Q: How does a small protein hold on to a surface where oily side chains sit among charged ones and exposed backbone? That is the problem at this largely helical site on the bacterial ribonuclease VapC, and the starting design is a 93-residue minibinder.

Target: MEVSGVCVDTSAYSHLKRGRDTLRLRLEEADSVYVPATVLGELFAGFEQGARRDENALELREFLLQPAVTVVSADENVAERYGKVVQQLRAQGTPIPTNDIWVSAAALETGSRLLSYDSHFEHVPGLIVESP

Starting binder: MEGFFFFLLYKNSKDYLKGLVKMIVFIAKEKGIDPEDLTLEDLKELKEKIDEELKKYFPEEKLKELQKYFNEKSPEEKIKELKKKVIEEYAKQ

Structure prediction before any mutation:
């Protein structure tokens, strides 16, 4: 039904962190902002490689505290969606990285549009991608 | 400038209430506090601290609009409702 929102991937979060105003304004327009657990995993893993781990983790946690922001777990429904996307990509002959499939599944299951700058998502049927 | 992530996604009074609940739950988990043990005065103090932080990001009239849930009727009843929501949200996590 009526609740529509946006889902953000690692590339979108990175652009937001760098101050991309068009993305910020797009997030302000959305009713809900979804963050797949897989994206959190990628971000935390990246923070472990840099010199600013604690600062980066605090910034992410503050973003997650925004009222409209919701983490999307890889629950049974998202996992079932993942399987369907895997089969669709196989049938098309257009493989994408496994984490991008999880992100796609989360966006599809929440009925949201994916905010991303990664072209891999163009291959996922039914996924509406924006790069603001 | 390090403020690049702390734009606030607050559009209306429902966002304000949800943000309060999320921040208080976060604080309770960080400090190992059972939210059932938070007094109504503790909640008022936490809300005041959060409001002081929000003032850094919003004009006074916008902040008043966001806060109208707490300002239009029985404020003490609203703090009791806040406690209930904090307990409920804490239990989900």
């Amino acid at each position: 039904m009526e609740v529509s929102g946006v889902c953000v991937d690692t590339s979108a979060y990175s652009h937001l962190k760098r101050g991309r105003d068009t993305l910020r304004l797009r997030l302000e327009e959305a009713d809900s902002v979804y963050v797949p657990a897989t994206v959190l995993g990628e971000l935390f893993a990246g923070f472990e490689q840099g010199a600013r781990r604690d600062e980066n983790a605090l910034e992410l946690r503050e973003f997650l505290l925004q009222p409209a922001v919701t983490v999307v777990s890889a629950d049974e429904n998202v996992a079932e969606r993942y399987g369907k996307v895997v089969q669709q990509l196989r049938a098309q002959g257009t493989p994408i990285p496994t984490n991008d499939i999880w992100v796609s599944a989360a966006a599809l299951e929440t009925g949201s549009r994916l905010l991303s700058y990664d072209s891999h998502f163009e291959h996922v049927p039914g996924l509406i991608v924006e790069s603001p | 400038m390090e403020g690049f992530f702390f734009f606030l996604l607050y559009k209306n009074s429902k966002d304000y209430l949800k943000g309060l609940v999320k921040m208080i739950v976060f604080i309770a988990k960080e400090k190992g506090i059972d939210p059932e043990d938070l007094t109504l005065e503790d909640l008022k103090e936490l809300k005041e601290k959060i409001d002081e932080e929000l003032k850094k990001y919003f004009p006074e009239e916008k902040l008043k609009e966001l806060q109208k849930y707490f300002n239009e009727k029985s404020p003490e009843e609203k703090i009791k409702e806040l406690k209930k929501k904090v307990i409920e949200e804490y239990a989900k996590q």

A: It has to cover the nonpolar parts without stranding polar groups away from water or a partner. All structures and binding outcomes here are predicted, not measured.

At the start, the binder's first helix lays Phe4, Phe6, Phe7 and Leu9 against the target. Tyr10 in the following loop joins Asp15 and Lys18 of the second helix around the target's Pro67. Further along that helix, Lys22 hydrogen-bonds to target backbone, and Phe26 rests on the target's Leu65.

Q: What does Glu89Arg do in the binder's fifth helix?

A: Predicted binding is about the same. The charge reverses, but neither side chain keeps a contact with the target. Binder Phe7 picks up the target's Leu27 to no clear benefit, and the starting design remains the current lead.

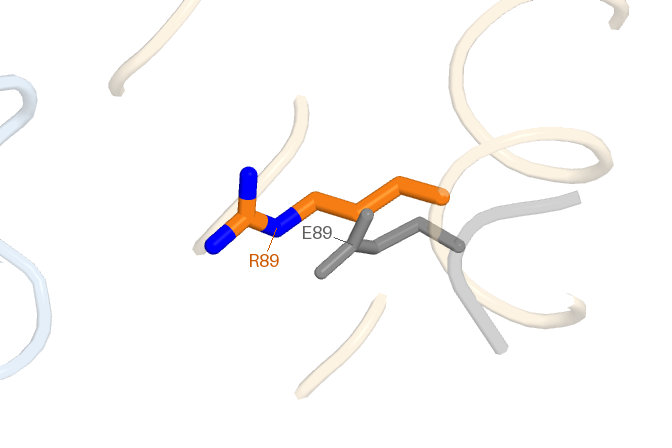
Glu89Arg has no target residue near enough to draw; close-ups show the old side chain in gray, the new one in orange and target residues in blue. Throughout, dashed lines are the polar contacts of just the one model drawn; the description keeps to bonds found in a majority of the models.

Q: And Leu8Glu, in the first helix?

A: This candidate is predicted to bind worse and is dropped. Leucine only grazes the target's Gln66, and with glutamate the binder cannot be placed reliably. A charge may be unwelcome in this nonpolar stretch, though the old contact explains little.

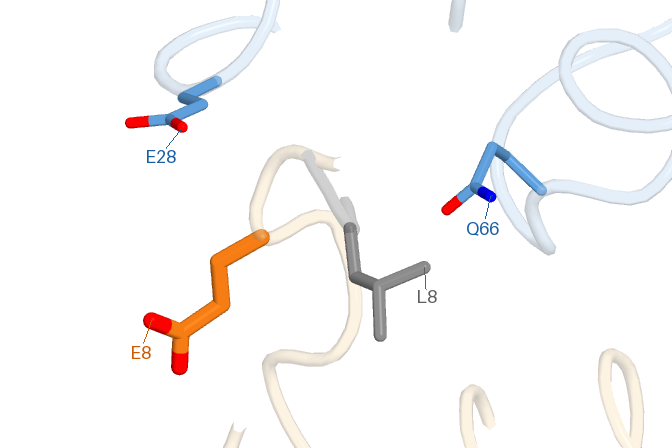
Leu8Glu is shown with the target's Glu28 and Gln66.

Q: What about Lys18Glu, in the second helix?

A: It is predicted to bind far more weakly, so lysine stays. Lys18 lies against the target's Pro67 and hydrogen-bonds to its backbone. Glutamate cannot donate that bond, which may be why no dependable binding arrangement emerges.

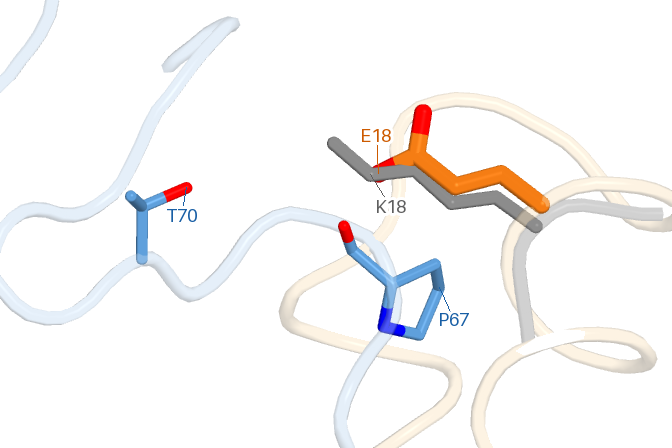
Lys18Glu, laid onto the earlier design's pose, appears with the target's Pro67 and Thr70.

Q: How do Leu9Arg and Gly19Trp fare together?

A: The pair is predicted to bind far worse, and neither is kept. Leu9 touches the target's Leu27, Glu28 and Gln66, while Gly19 in the second helix skims the target's Pro67. The candidate's placement is uncertain. Burying a charge or adding bulk could each be responsible, and the two cannot be separated here.

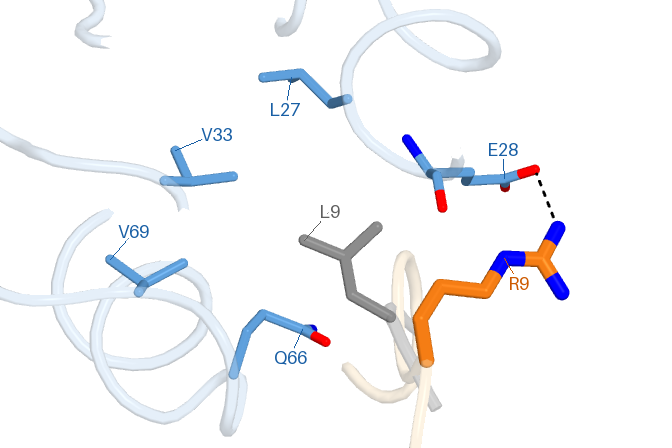
Leu9Arg is drawn among the target's Leu27, Glu28, Val33, Gln66 and Val69.

Q: What happens with Tyr10Phe in the loop?

A: Predicted binding is much weaker, and the current lead stands. Tyrosine rests on the target's Pro67, whereas the phenylalanine version has no trustworthy placement. Only a hydroxyl is removed, and it shows no hydrogen bond to the target, so the contacts leave this unexplained.

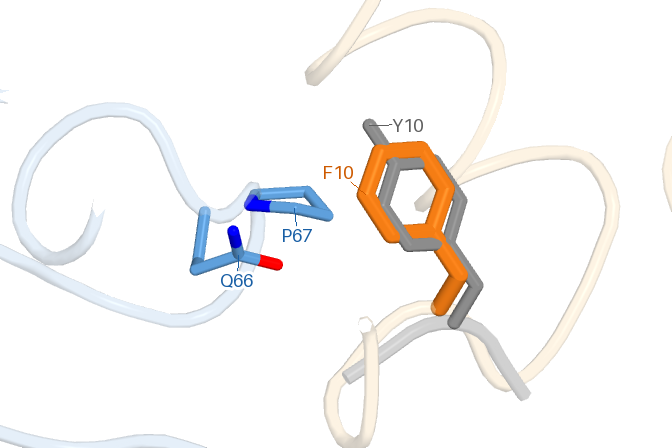
Tyr10Phe appears beside the target's Gln66 and Pro67.

Q: And Met23Arg, in the second helix?

A: This one is predicted to bind better and becomes the current lead. Methionine only brushes the target's Leu65. Arginine lies against that leucine and forms a salt bridge with the target's Glu62. Its hydrocarbon stem and charged tip seem to suit a spot where nonpolar and acidic residues adjoin.

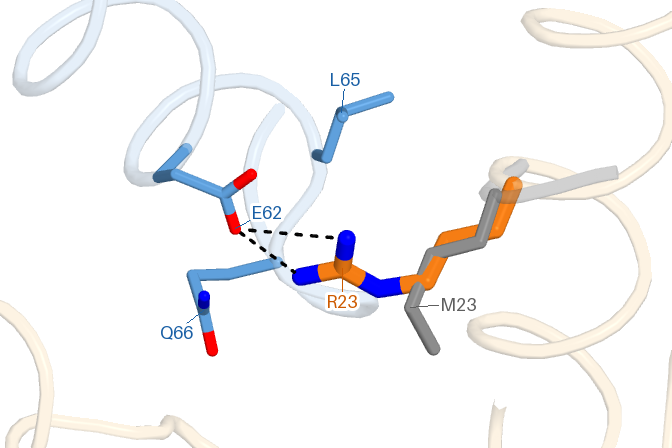
Met23Arg is shown with the target's Glu62, Leu65 and Gln66.

Q: What does Arg23Phe do at that same position?

A: The candidate is predicted to bind far worse, so arginine stays. The salt bridge to the target's Glu62 goes, as does the contact with its Leu65, and the ring finds no lasting partner. Hydrophobic bulk alone appears insufficient here.

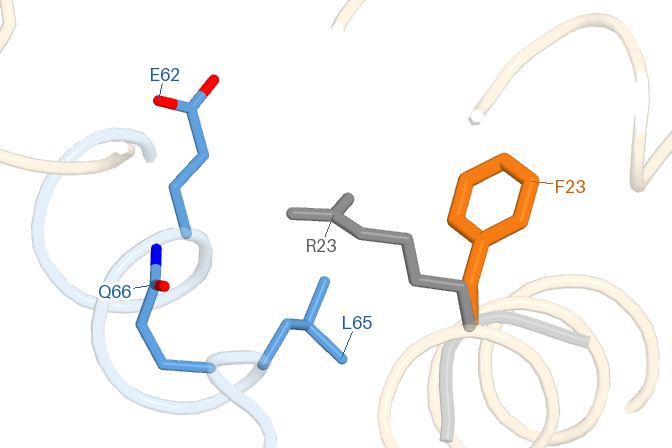
Arg23Phe is drawn with the target's Glu62, Leu65 and Gln66.

Q: How about Tyr10Phe combined with Arg23Lys?

A: Much weaker binding is predicted, and both are set aside. The current lead has Tyr10 on the target's Pro67 and Arg23 paired with the target's Glu62, but this candidate cannot be positioned with confidence. Tyr10Phe was already damaging alone, so whether lysine can replace arginine stays open.

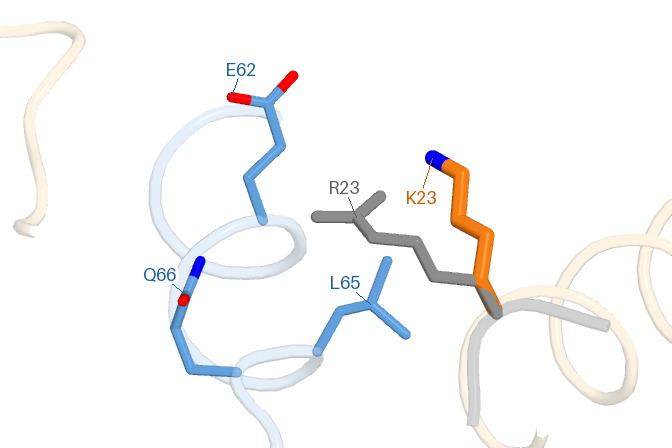
Arg23Lys appears with the target's Glu62, Leu65 and Gln66.

Q: What comes of Glu2Asn with Leu9Phe?

A: This candidate is predicted to bind far more tightly and takes over as the current lead, carrying both substitutions along with Arg23. Position 2, in the opening loop, has no stable target contact before or after. At position 9, the ring leaves the target's Leu27 and Glu28 and settles against its Val33, Phe63, Gln66, Pro67, Ala68 and Val69. Elsewhere, binder Phe4 gains the target's Arg24, and binder Lys11 loses its hydrogen bond to the backbone of the target's Ala30. Better filling of a largely nonpolar patch is a plausible reason, but neither substitution is tested alone.

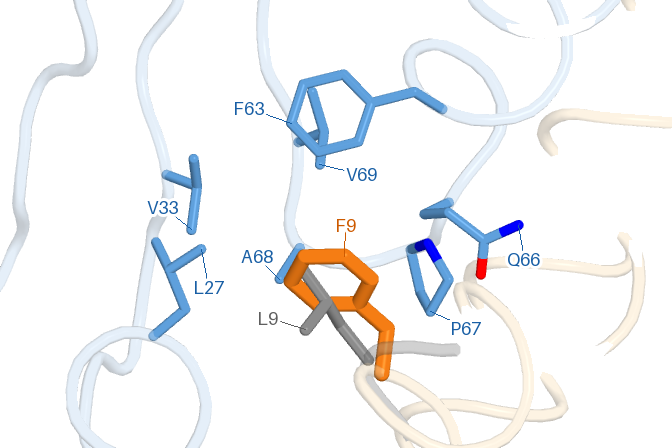
Leu9Phe is shown among the target's Leu27, Val33, Phe63, Gln66, Pro67, Ala68 and Val69.

Q: And Asp15Ser, in the second helix?

A: It is predicted to bind about as well, and the current lead keeps aspartate. Both side chains sit against the target's Pro67, suggesting that the negative charge is not essential.

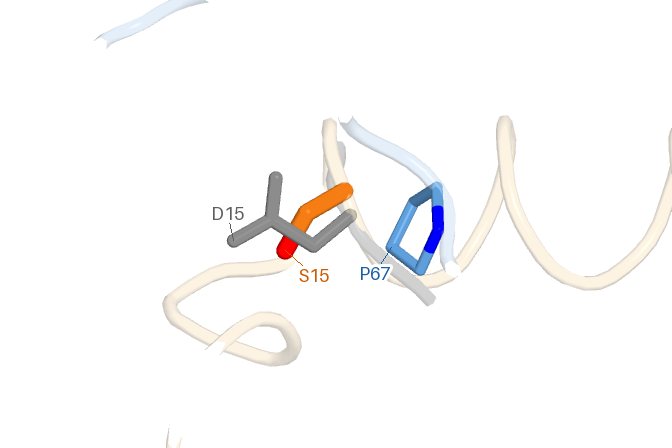
Asp15Ser is drawn beside the target's Pro67.

Q: What is the effect of Tyr10Ser?

A: The design is predicted to bind far worse, so tyrosine is retained. Serine hardly reaches the target's Pro67. The binder's first helix also loses contacts: Phe4 with the target's Arg24, Leu8 with its Leu27, and Phe9 with its Val33. Tyrosine may help seat that helix, and neither a bare ring nor a small hydroxyl-bearing side chain replaces it.

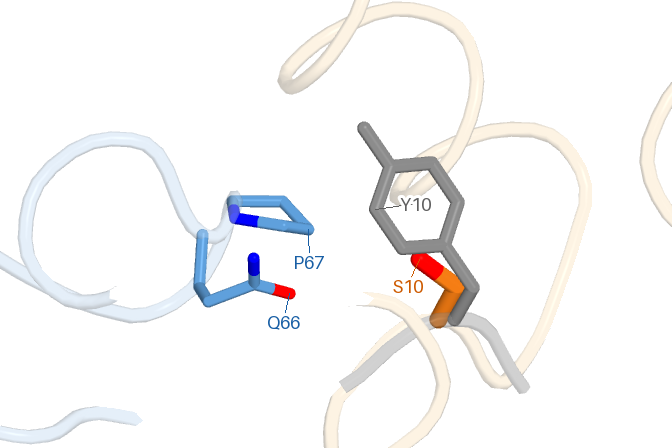
Tyr10Ser appears with the target's Gln66 and Pro67.

Q: How does Gly19Ala turn out?

A: Predicted binding falls sharply, and glycine stays. Either residue just skims the target's Pro67, yet binder Phe4 loses the target's Arg24 and binder Phe6 loses the target's Glu62. Perhaps even a methyl group shifts how the binder sits. That would fit the earlier candidate containing Gly19Trp, although it also carried another substitution.

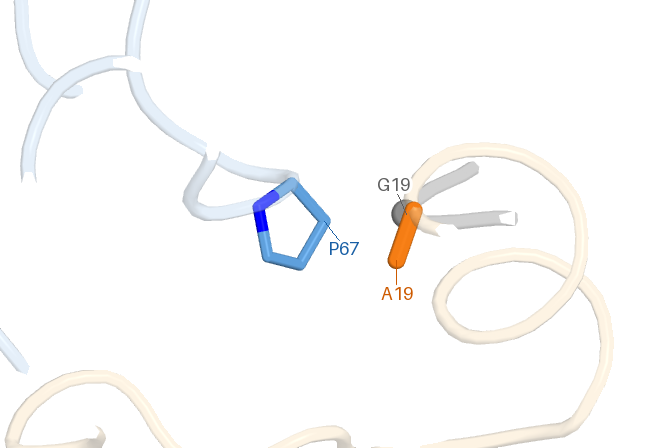
Gly19Ala is shown next to the target's Pro67.

Q: What about Phe6Tyr, in the first helix?

A: There is little change in predicted binding, so it is not adopted. Both rings lean on the target's Glu62, and tyrosine adds a hydrogen bond to it, while binder Lys22 gains contact with the target's Gln66. The new bond may merely repay the cost of displacing water.

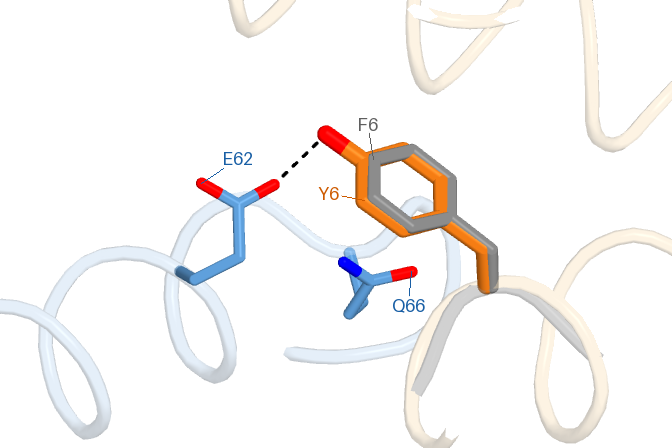
Phe6Tyr is drawn with the target's Glu62 and Gln66.

Q: And Asp15Gly?

A: This candidate is predicted to bind far more weakly and is discarded. Aspartate's contact with the target's Pro67 dwindles to a light touch. Since serine is tolerated, the likelier cause is the missing side chain or glycine's tendency to loosen a helix, rather than the lost charge.

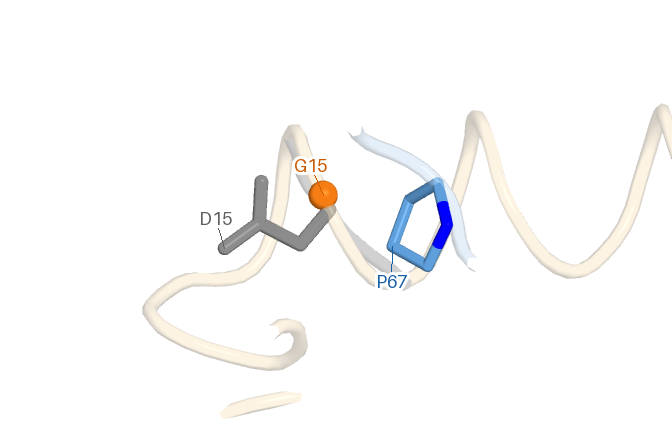
Asp15Gly appears beside the target's Pro67.

Q: What does Phe7Arg do in the first helix?

A: It is predicted to bind better, making this candidate the current lead. Phe7 touched the target in the starting design but has no persistent contact by this stage, and neither does arginine. Binder Phe5 also loses the target's Glu59, so the contacts do not explain the gain. A polar residue may simply suit a position left facing water.

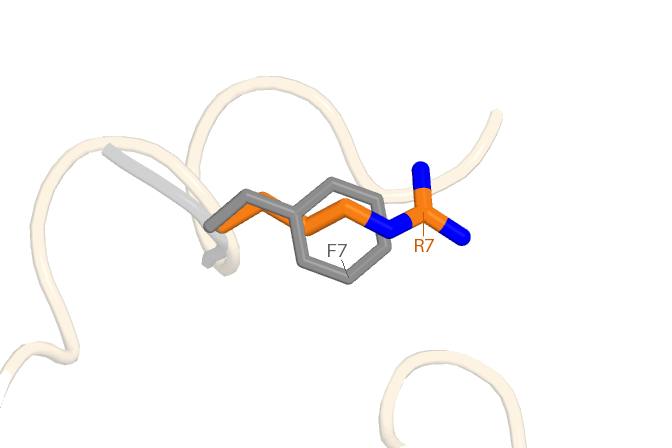
Phe7Arg is shown with no target residue close enough to draw.

Q: How does Phe9Thr fare?

A: Far worse binding is predicted, and phenylalanine stays. In the current lead, the ring spans the target's Phe63 and its stretch from Gln66 to Val69. Threonine keeps only the target's Pro67 and Ala68, adding a hydrogen bond to the latter's backbone, while binder Arg23 gains contact with the target's Leu65. These additions apparently cannot make up for the ring's broad coverage.

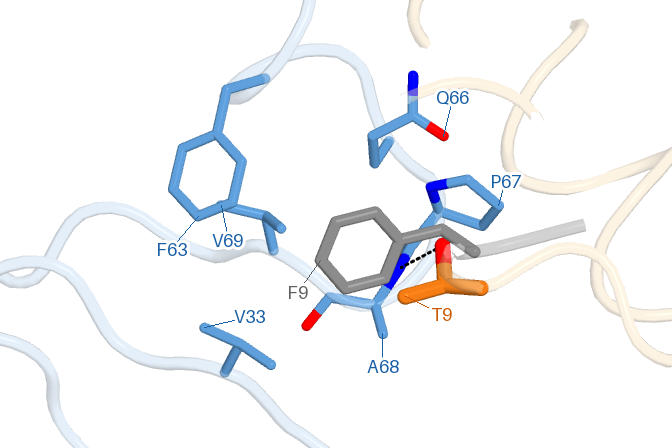
Phe9Thr is drawn among the target's Val33, Phe63, Gln66, Pro67, Ala68 and Val69.

Q: Which design comes out best overall?

A: The one carrying Glu2Asn, Phe7Arg, Leu9Phe and Met23Arg. It is predicted to bind far better than the starting design, and its interface is modelled with confidence.

Final binder: MNGFFFRLFYKNSKDYLKGLVKRIVFIAKEKGIDPEDLTLEDLKELKEKIDEELKKYFPEEKLKELQKYFNEKSPEEKIKELKKKVIEEYAKQ

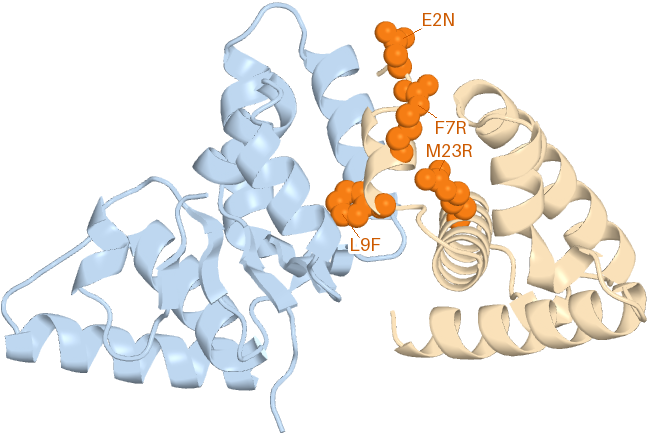
The whole final complex shows the target in pale blue and the binder in pale orange, with side chains that differ from the start as orange spheres.

Q: So what does this target want from a binder?

A: The predictions favor a nonpolar face on the first helix, with phenylalanine at position 9 covering the target's Phe63 and its Gln66 to Val69 stretch. Binder Phe4 and Leu8 cover the target's Leu16 and Arg24, while binder Phe5 and Phe6 meet its Glu62, with tyrosine also acceptable at 6.

Around the target's Pro67, they favor a binder with tyrosine at 10, aspartate or serine at 15, lysine at 18 and glycine at 19. Further along, binder Lys22 hydrogen-bonds to the backbone of the target's Leu64, Gln66 and Val69, and binder Phe26 covers its Arg61 and Leu65, though neither position is varied. Arginine is favored at binder position 23, pairing with the target's Glu62, and for unclear reasons at 7.

The predictions argue against glutamate at binder positions 8 or 18, threonine at 9, phenylalanine or serine at 10, glycine at 15, added bulk at 19 and phenylalanine at 23. They also favor keeping broad nonpolar contact over trading it for a hydrogen bond.